The target is inosine-5'-monophosphate dehydrogenase from Halobacteria, possibly a single domain of it: MPKIKSIAREQVVSVAPDASLTDAAQLMDEENVGSLVIVEEDRPRGIVTDRDIAIEVVARDQDPASLTAADVMSEDVVTVDVESGIFDVLRTMEEASVRRIPAVDSDGDLAGIVTFDDFVILLGRELKLLGDVIEAEIPPYDHT

The starting design is a 64-residue minibinder: HHFSRLTKEELIAVLEKQAEIASMMIEILEKMLKKDPDDETARRALKQAQDAYDESMEYLRRVQ

The site is largely helical, with a hydrophobic strip running from target F87, L90 and F116 through V120 and L123 to L130 and I134. Charged target residues, including R91, E94, R99 and E135, border it, and the binder lays two helices along it. All structures here are computed rather than measured, as is every judgment that a change strengthens, weakens or preserves binding.

The D39V/Q48A change is predicted to hurt binding relative to the start. Binder D39 forms a salt bridge with target R99, and binder Q48 rests on target V120. The variant cannot be placed reliably, but removing a charge pair and shortening a packing side chain are both plausible costs.

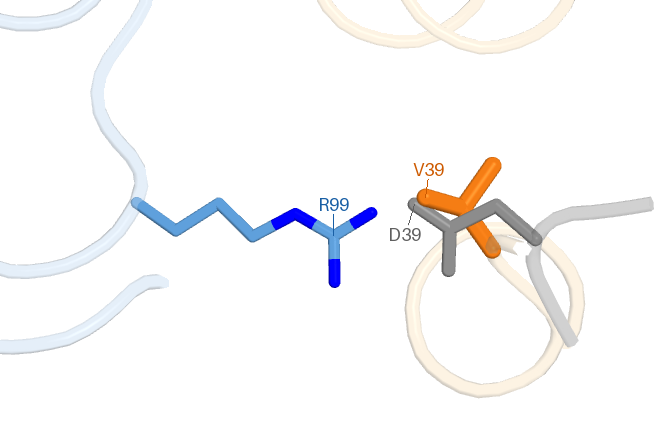
D39V is laid onto the earlier pose near target R99, with the old side chain gray, the new one orange and the target blue. In every panel, a dashed line is a polar contact in that particular model; only those that persist from model to model count as bonds in the text.

Let's talk about I28Y/E55W. It is expected to weaken binding. Binder I28 sits among target L90, E94 and F116, while binder E55 only grazes target L127. No dependable pose emerges, so it is only an inference that a large ring fits poorly at one or both positions.

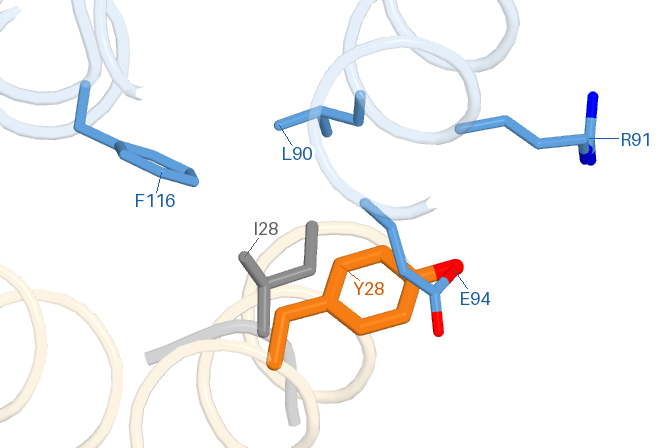
I28Y is laid onto the earlier pose beside target L90, R91, E94 and F116.

M25Y/Q48M, within the binding region, strongly favors predicted binding. On the first helix, binder M25 contacts target L90, F116, F119, V120 and L123, whereas Y25 meets target F87, L90 and L123. On the second, binder position 48 moves from target V120 to L123 and L127. The pose shifts too: the backbone of binder L6 gains a hydrogen bond to target E137, and binder Q18 replaces L11, V14 and L15 in holding the stretch around target L130 and I134 at L130 itself. An aromatic ring and a flexible nonpolar chain plausibly suit this hydrophobic strip, though their contributions cannot be separated. Both carry forward in the best design so far.

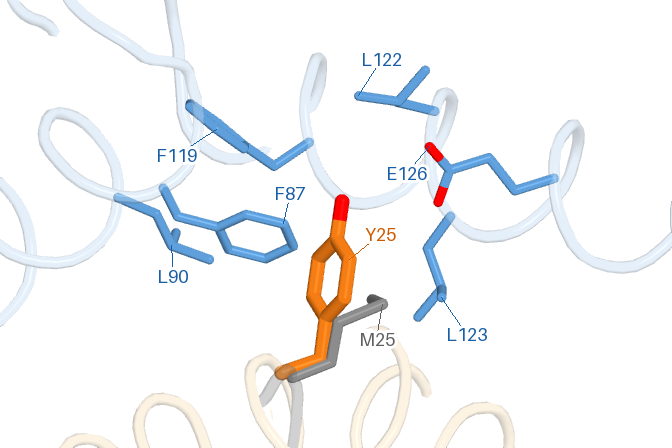
M25Y is shown near target F87, L90 and L123, with the old binder laid onto the new pose.

The H1L/A45L change seems to hurt badly in the prediction. Binder position 1 has no stable target contact either way. Binder A45 touches target V120, and leucine extends to target F116 and L123, but the hydrogen bond from binder L6 to target E137 disappears. Extra bulk may wedge the surfaces apart even as it adds contacts.

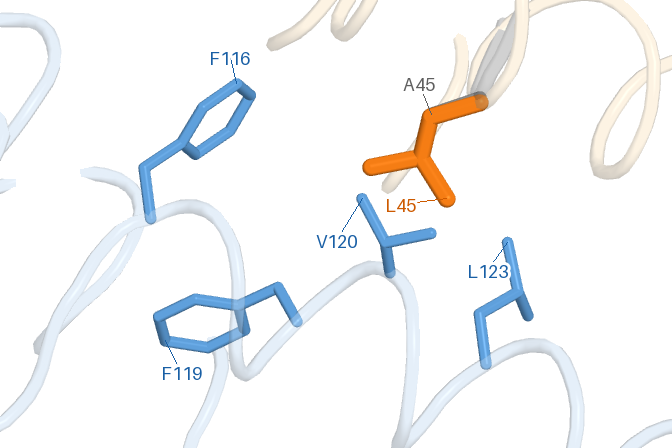
A45L is shown with target F116, F119, V120 and L123.

Next, consider S4H/A45Y. Computed binding falls sharply. Binder S4 only brushes target E137, while binder A45 lies against target V120. The variant's placement is uncertain, but the result again suggests limited room at position 45.

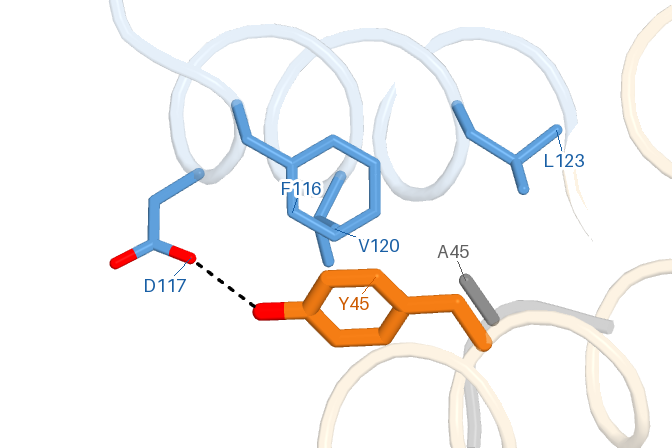
A45Y is shown with target F116, D117, V120 and L123.

I21F/I28N, in the binder's first helix, strongly disfavors modelled binding. Binder F21 packs against target F87, L123 and E126, where isoleucine made only glancing contact. Binder N28, however, keeps target L90 and loses R91 and E94. Putting a polar amide at this packing position may cost more than the ring offers, though the ring could also be at fault.

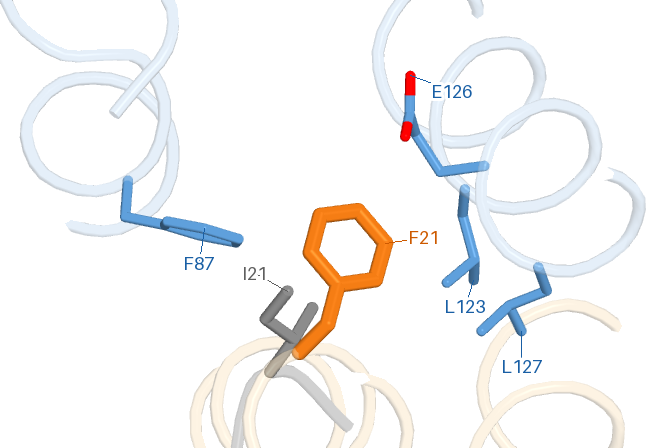
I21F is shown with target F87, L123, E126 and L127.

The H1N/Q18F change is predicted to hurt considerably. Binder N1 gains a hydrogen bond to the backbone of target L129, and binder F18 spreads beyond target L130 to M1, L123, E126 and L127. The pose shifts, separating binder L6 from target E137 and binder Y25 from target F87. The new contacts seem to displace more useful ones.

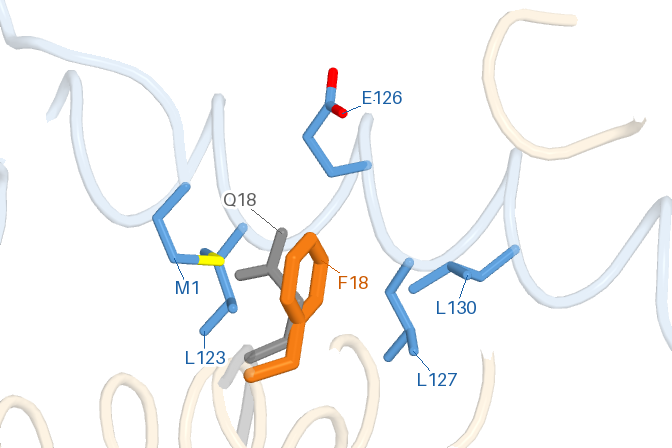
Q18F is shown near target M1, L123, L127 and L130, with the old binder laid onto the new pose.

Let's talk about M32G/T41I. It greatly weakens predicted binding. Binder M32 covers target E94 and F116, while glycine scarcely reaches E94. Binder position 41 also leaves target F116, moving to V120. Uncovering that aromatic ring is a likely cost, and glycine may loosen the helix as well.

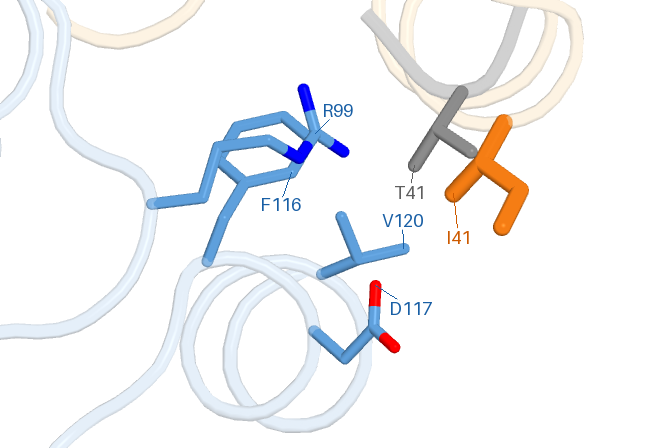
T41I is shown with target R99, F116, D117 and V120.

T41E/A42W, in the binder's second helix, strongly disfavors computed binding. Both original residues rest on target F116. Binder E41 gains a salt bridge with target R99 but approaches the negative target D117, while binder W42 presses against target R99 and F116. Repulsion or crowding may outweigh the new charge pair.

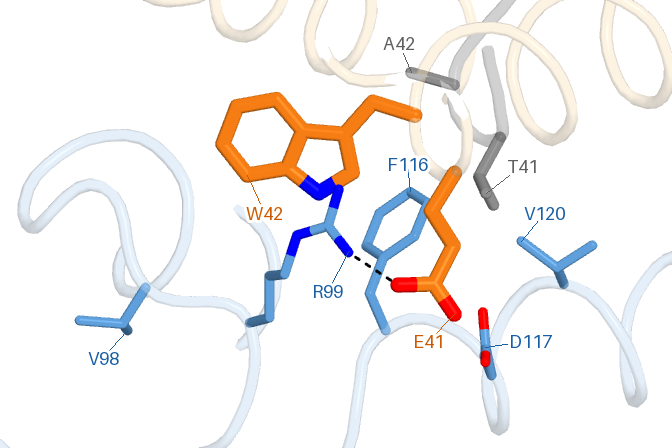
T41E/A42W is shown with target R99, F116, D117 and V120.

The R5K/K31E change seems to do little to predicted binding and is not kept. Binder position 5 retains its hydrogen bond to target E137, which uses the backbone. Binder position 31 still lies against target E94, now with a like charge, which water may screen at this edge of the site.

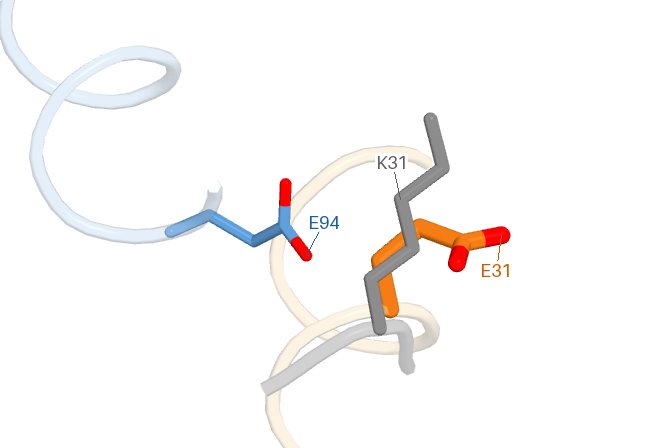
K31E is shown with target E94.

Now take L11V/M24I. It is expected to hurt binding. Binder position 11 trades target E137 for I138, and binder position 24 stays on target F87. These contacts do not clearly explain the loss, although both new residues are beta-branched and generally less suited to helices.

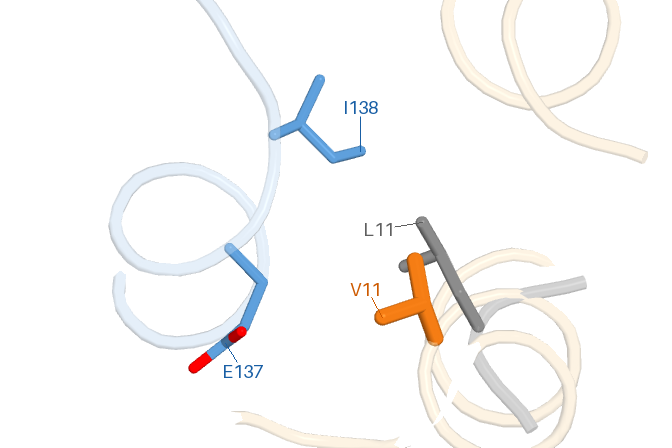
L11V is shown with target E137 and I138.

R5M/A52D at the interface strongly disfavors predicted binding. The backbones of binder positions 5 and 6 lose their hydrogen bonds to target E137. Binder D52 sits on target L127 as alanine did, while binder M48 loses that leucine and binder E55 nears the like-charged target E135. Holding a carboxylate against a hydrophobic side chain is probably costly.

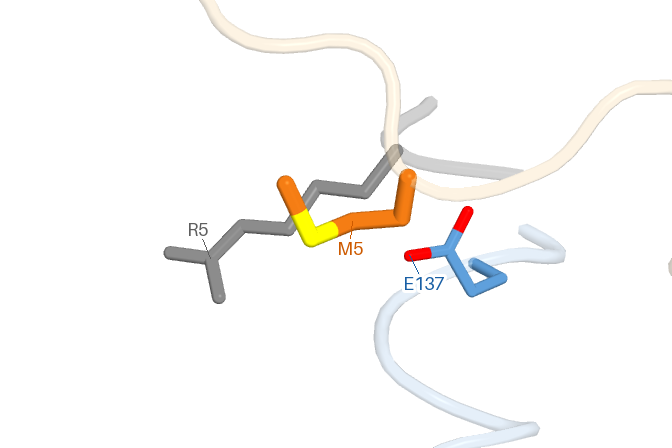
R5M is shown with target E137.

The F3Y/S4L change leaves modelled binding about the same and is not carried forward. Binder position 3 has no persistent target contact before or after, and position 4 only skims target E137. These loop side chains appear to contribute little.

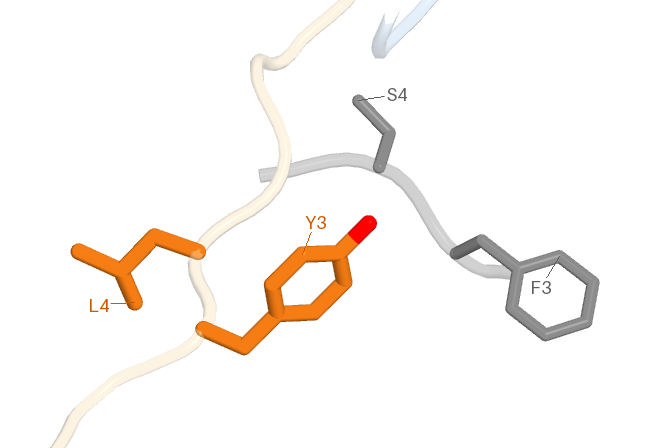
F3Y/S4L is shown with the old binder laid onto the new pose and no target residue close enough to draw.

Let's talk about L15A/A42G. It lowers computed binding. Binder L15 packs against target I134 and binder A42 against target F116, and both contacts fade with the smaller residues. New contacts form elsewhere, but binder L6 loses its hydrogen bond to target E137 and binder M48 leaves target L127. The trimming probably removes useful packing.

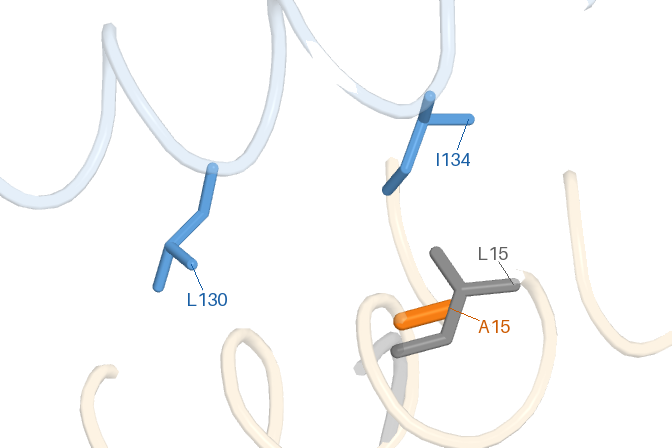
L15A is shown with target L130 and I134.

Q18L/Y25V, within the binding region, is predicted to disfavor binding heavily. Binder Q18 contacts target L130, and binder Y25 spans target F87, L90 and L123. The variant has no trustworthy pose. Valine is probably too short to replace the ring, but the loss of glutamine may matter too.

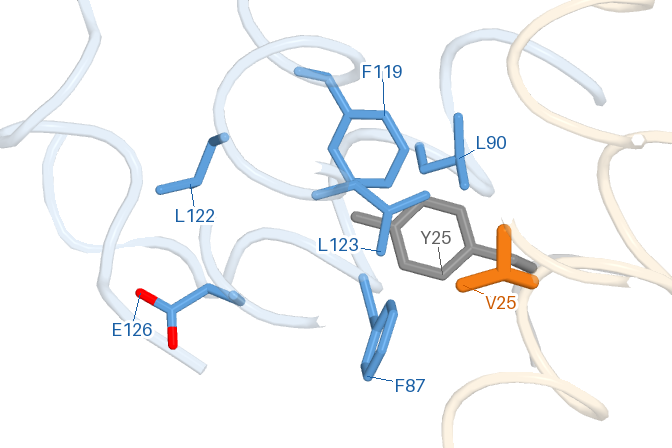
Y25V is shown with target F87, L90, F119 and L123.

The T41F/A45V change seems to hurt greatly in the prediction. Binder F41 adds target V120 to the existing F116 contact, and binder V45 stays on target V120, but binder M48 loses target L127. Once more, bulk in this part of the second helix may keep it from settling.

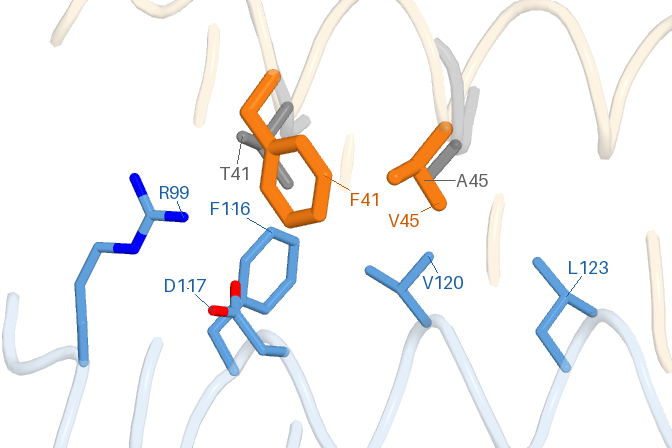
T41F/A45V is shown with target R99, F116, V120 and L123.

Next, consider S4G/M24E. It is predicted to help binding. Binder position 4 remains in marginal contact with target E137. Binder E24 keeps methionine's contact with target F87 and adds a salt bridge to target R91. Elsewhere, binder I21 gains target M1 and L127, while binder M48 loses target L123. Glutamate plausibly suits this boundary by packing with its carbon stem and pairing with its charged tip, though S4G may contribute. Both substitutions join the best design so far.

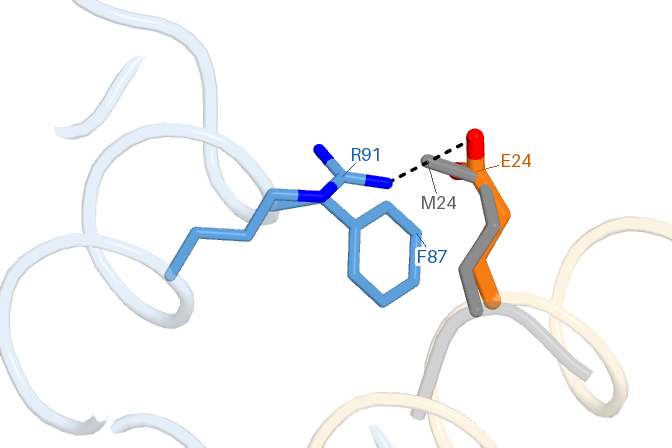
M24E is shown with target F87 and R91.

Q18L/L29Q, in the binder's first helix, strongly disfavors modelled binding. Binder Q18 now contacts target L130 and I134, and binder L29 rests on target F116. No reliable pose is found for the variant. A polar amide may cover F116 poorly, and leucine may be an inadequate replacement at position 18.

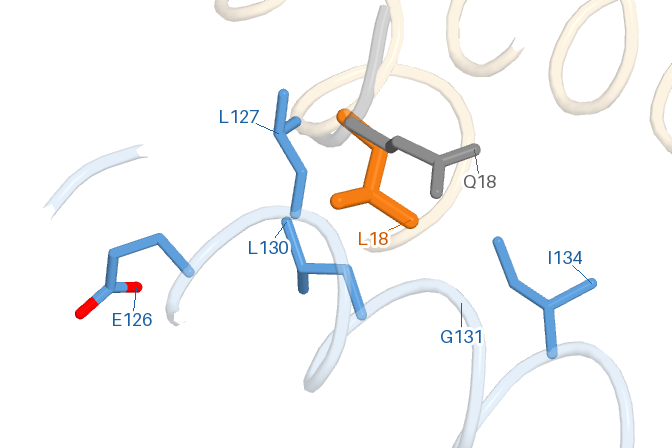
Q18L is laid onto the earlier pose near target L127, L130 and I134.

The R5Y/A49D change is expected to hurt severely. Binder position 5 goes from grazing target E137 to making a backbone hydrogen bond with it. Binder A49 lightly touches target L127, whereas aspartate lies against target L123. Some contacts appear elsewhere, but binder V14, K17 and I21 lose target V133, L130 and L127, respectively. Charge on the hydrophobic strip is again the likelier cause.

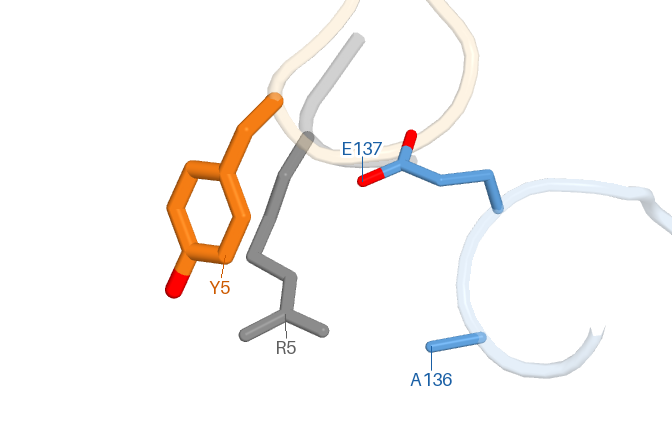
R5Y is shown with target A136 and E137.

The best design overall carries S4G/M24E/M25Y/Q48M and is predicted to bind far better than the start, with a confidently modelled interface: HHFGRLTKEELIAVLEKQAEIASEYIEILEKMLKKDPDDETARRALKMAQDAYDESMEYLRRVQ

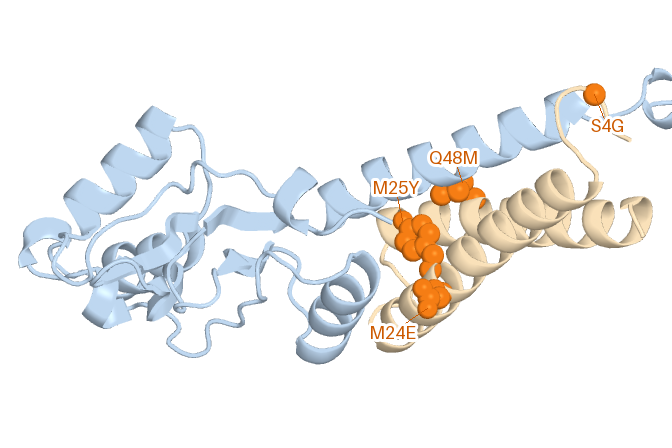
The final complex shows the target in pale blue and the binder in pale orange, with side chains that differ from the start as orange spheres.

For this target, the predictions favor a close-fitting nonpolar face with complementary charges at its rim. Because substitutions came in pairs, individual preferences remain inferences. At the center, they favor an aromatic binder Y25 and an aliphatic I28 over target F87 and L90, with a flexible nonpolar M48 on the binder's second helix. Binder L29, M32, T41 and A42 cover target F116, while binder V14, L15, Q18 and Y59 surround target I134. At the rim, acidic binder E24 and D39 pair with target R91 and R99, and basic binder K35 pairs with target E94.

The predictions also favor keeping alanine at binder positions 42, 45, 49 and 52, threonine at 41 and glutamine at 18. They disfavor extra bulk facing target F116 and V120, acidic groups against target L123 and L127, and trimming the side chains that cover the hydrophobic strip.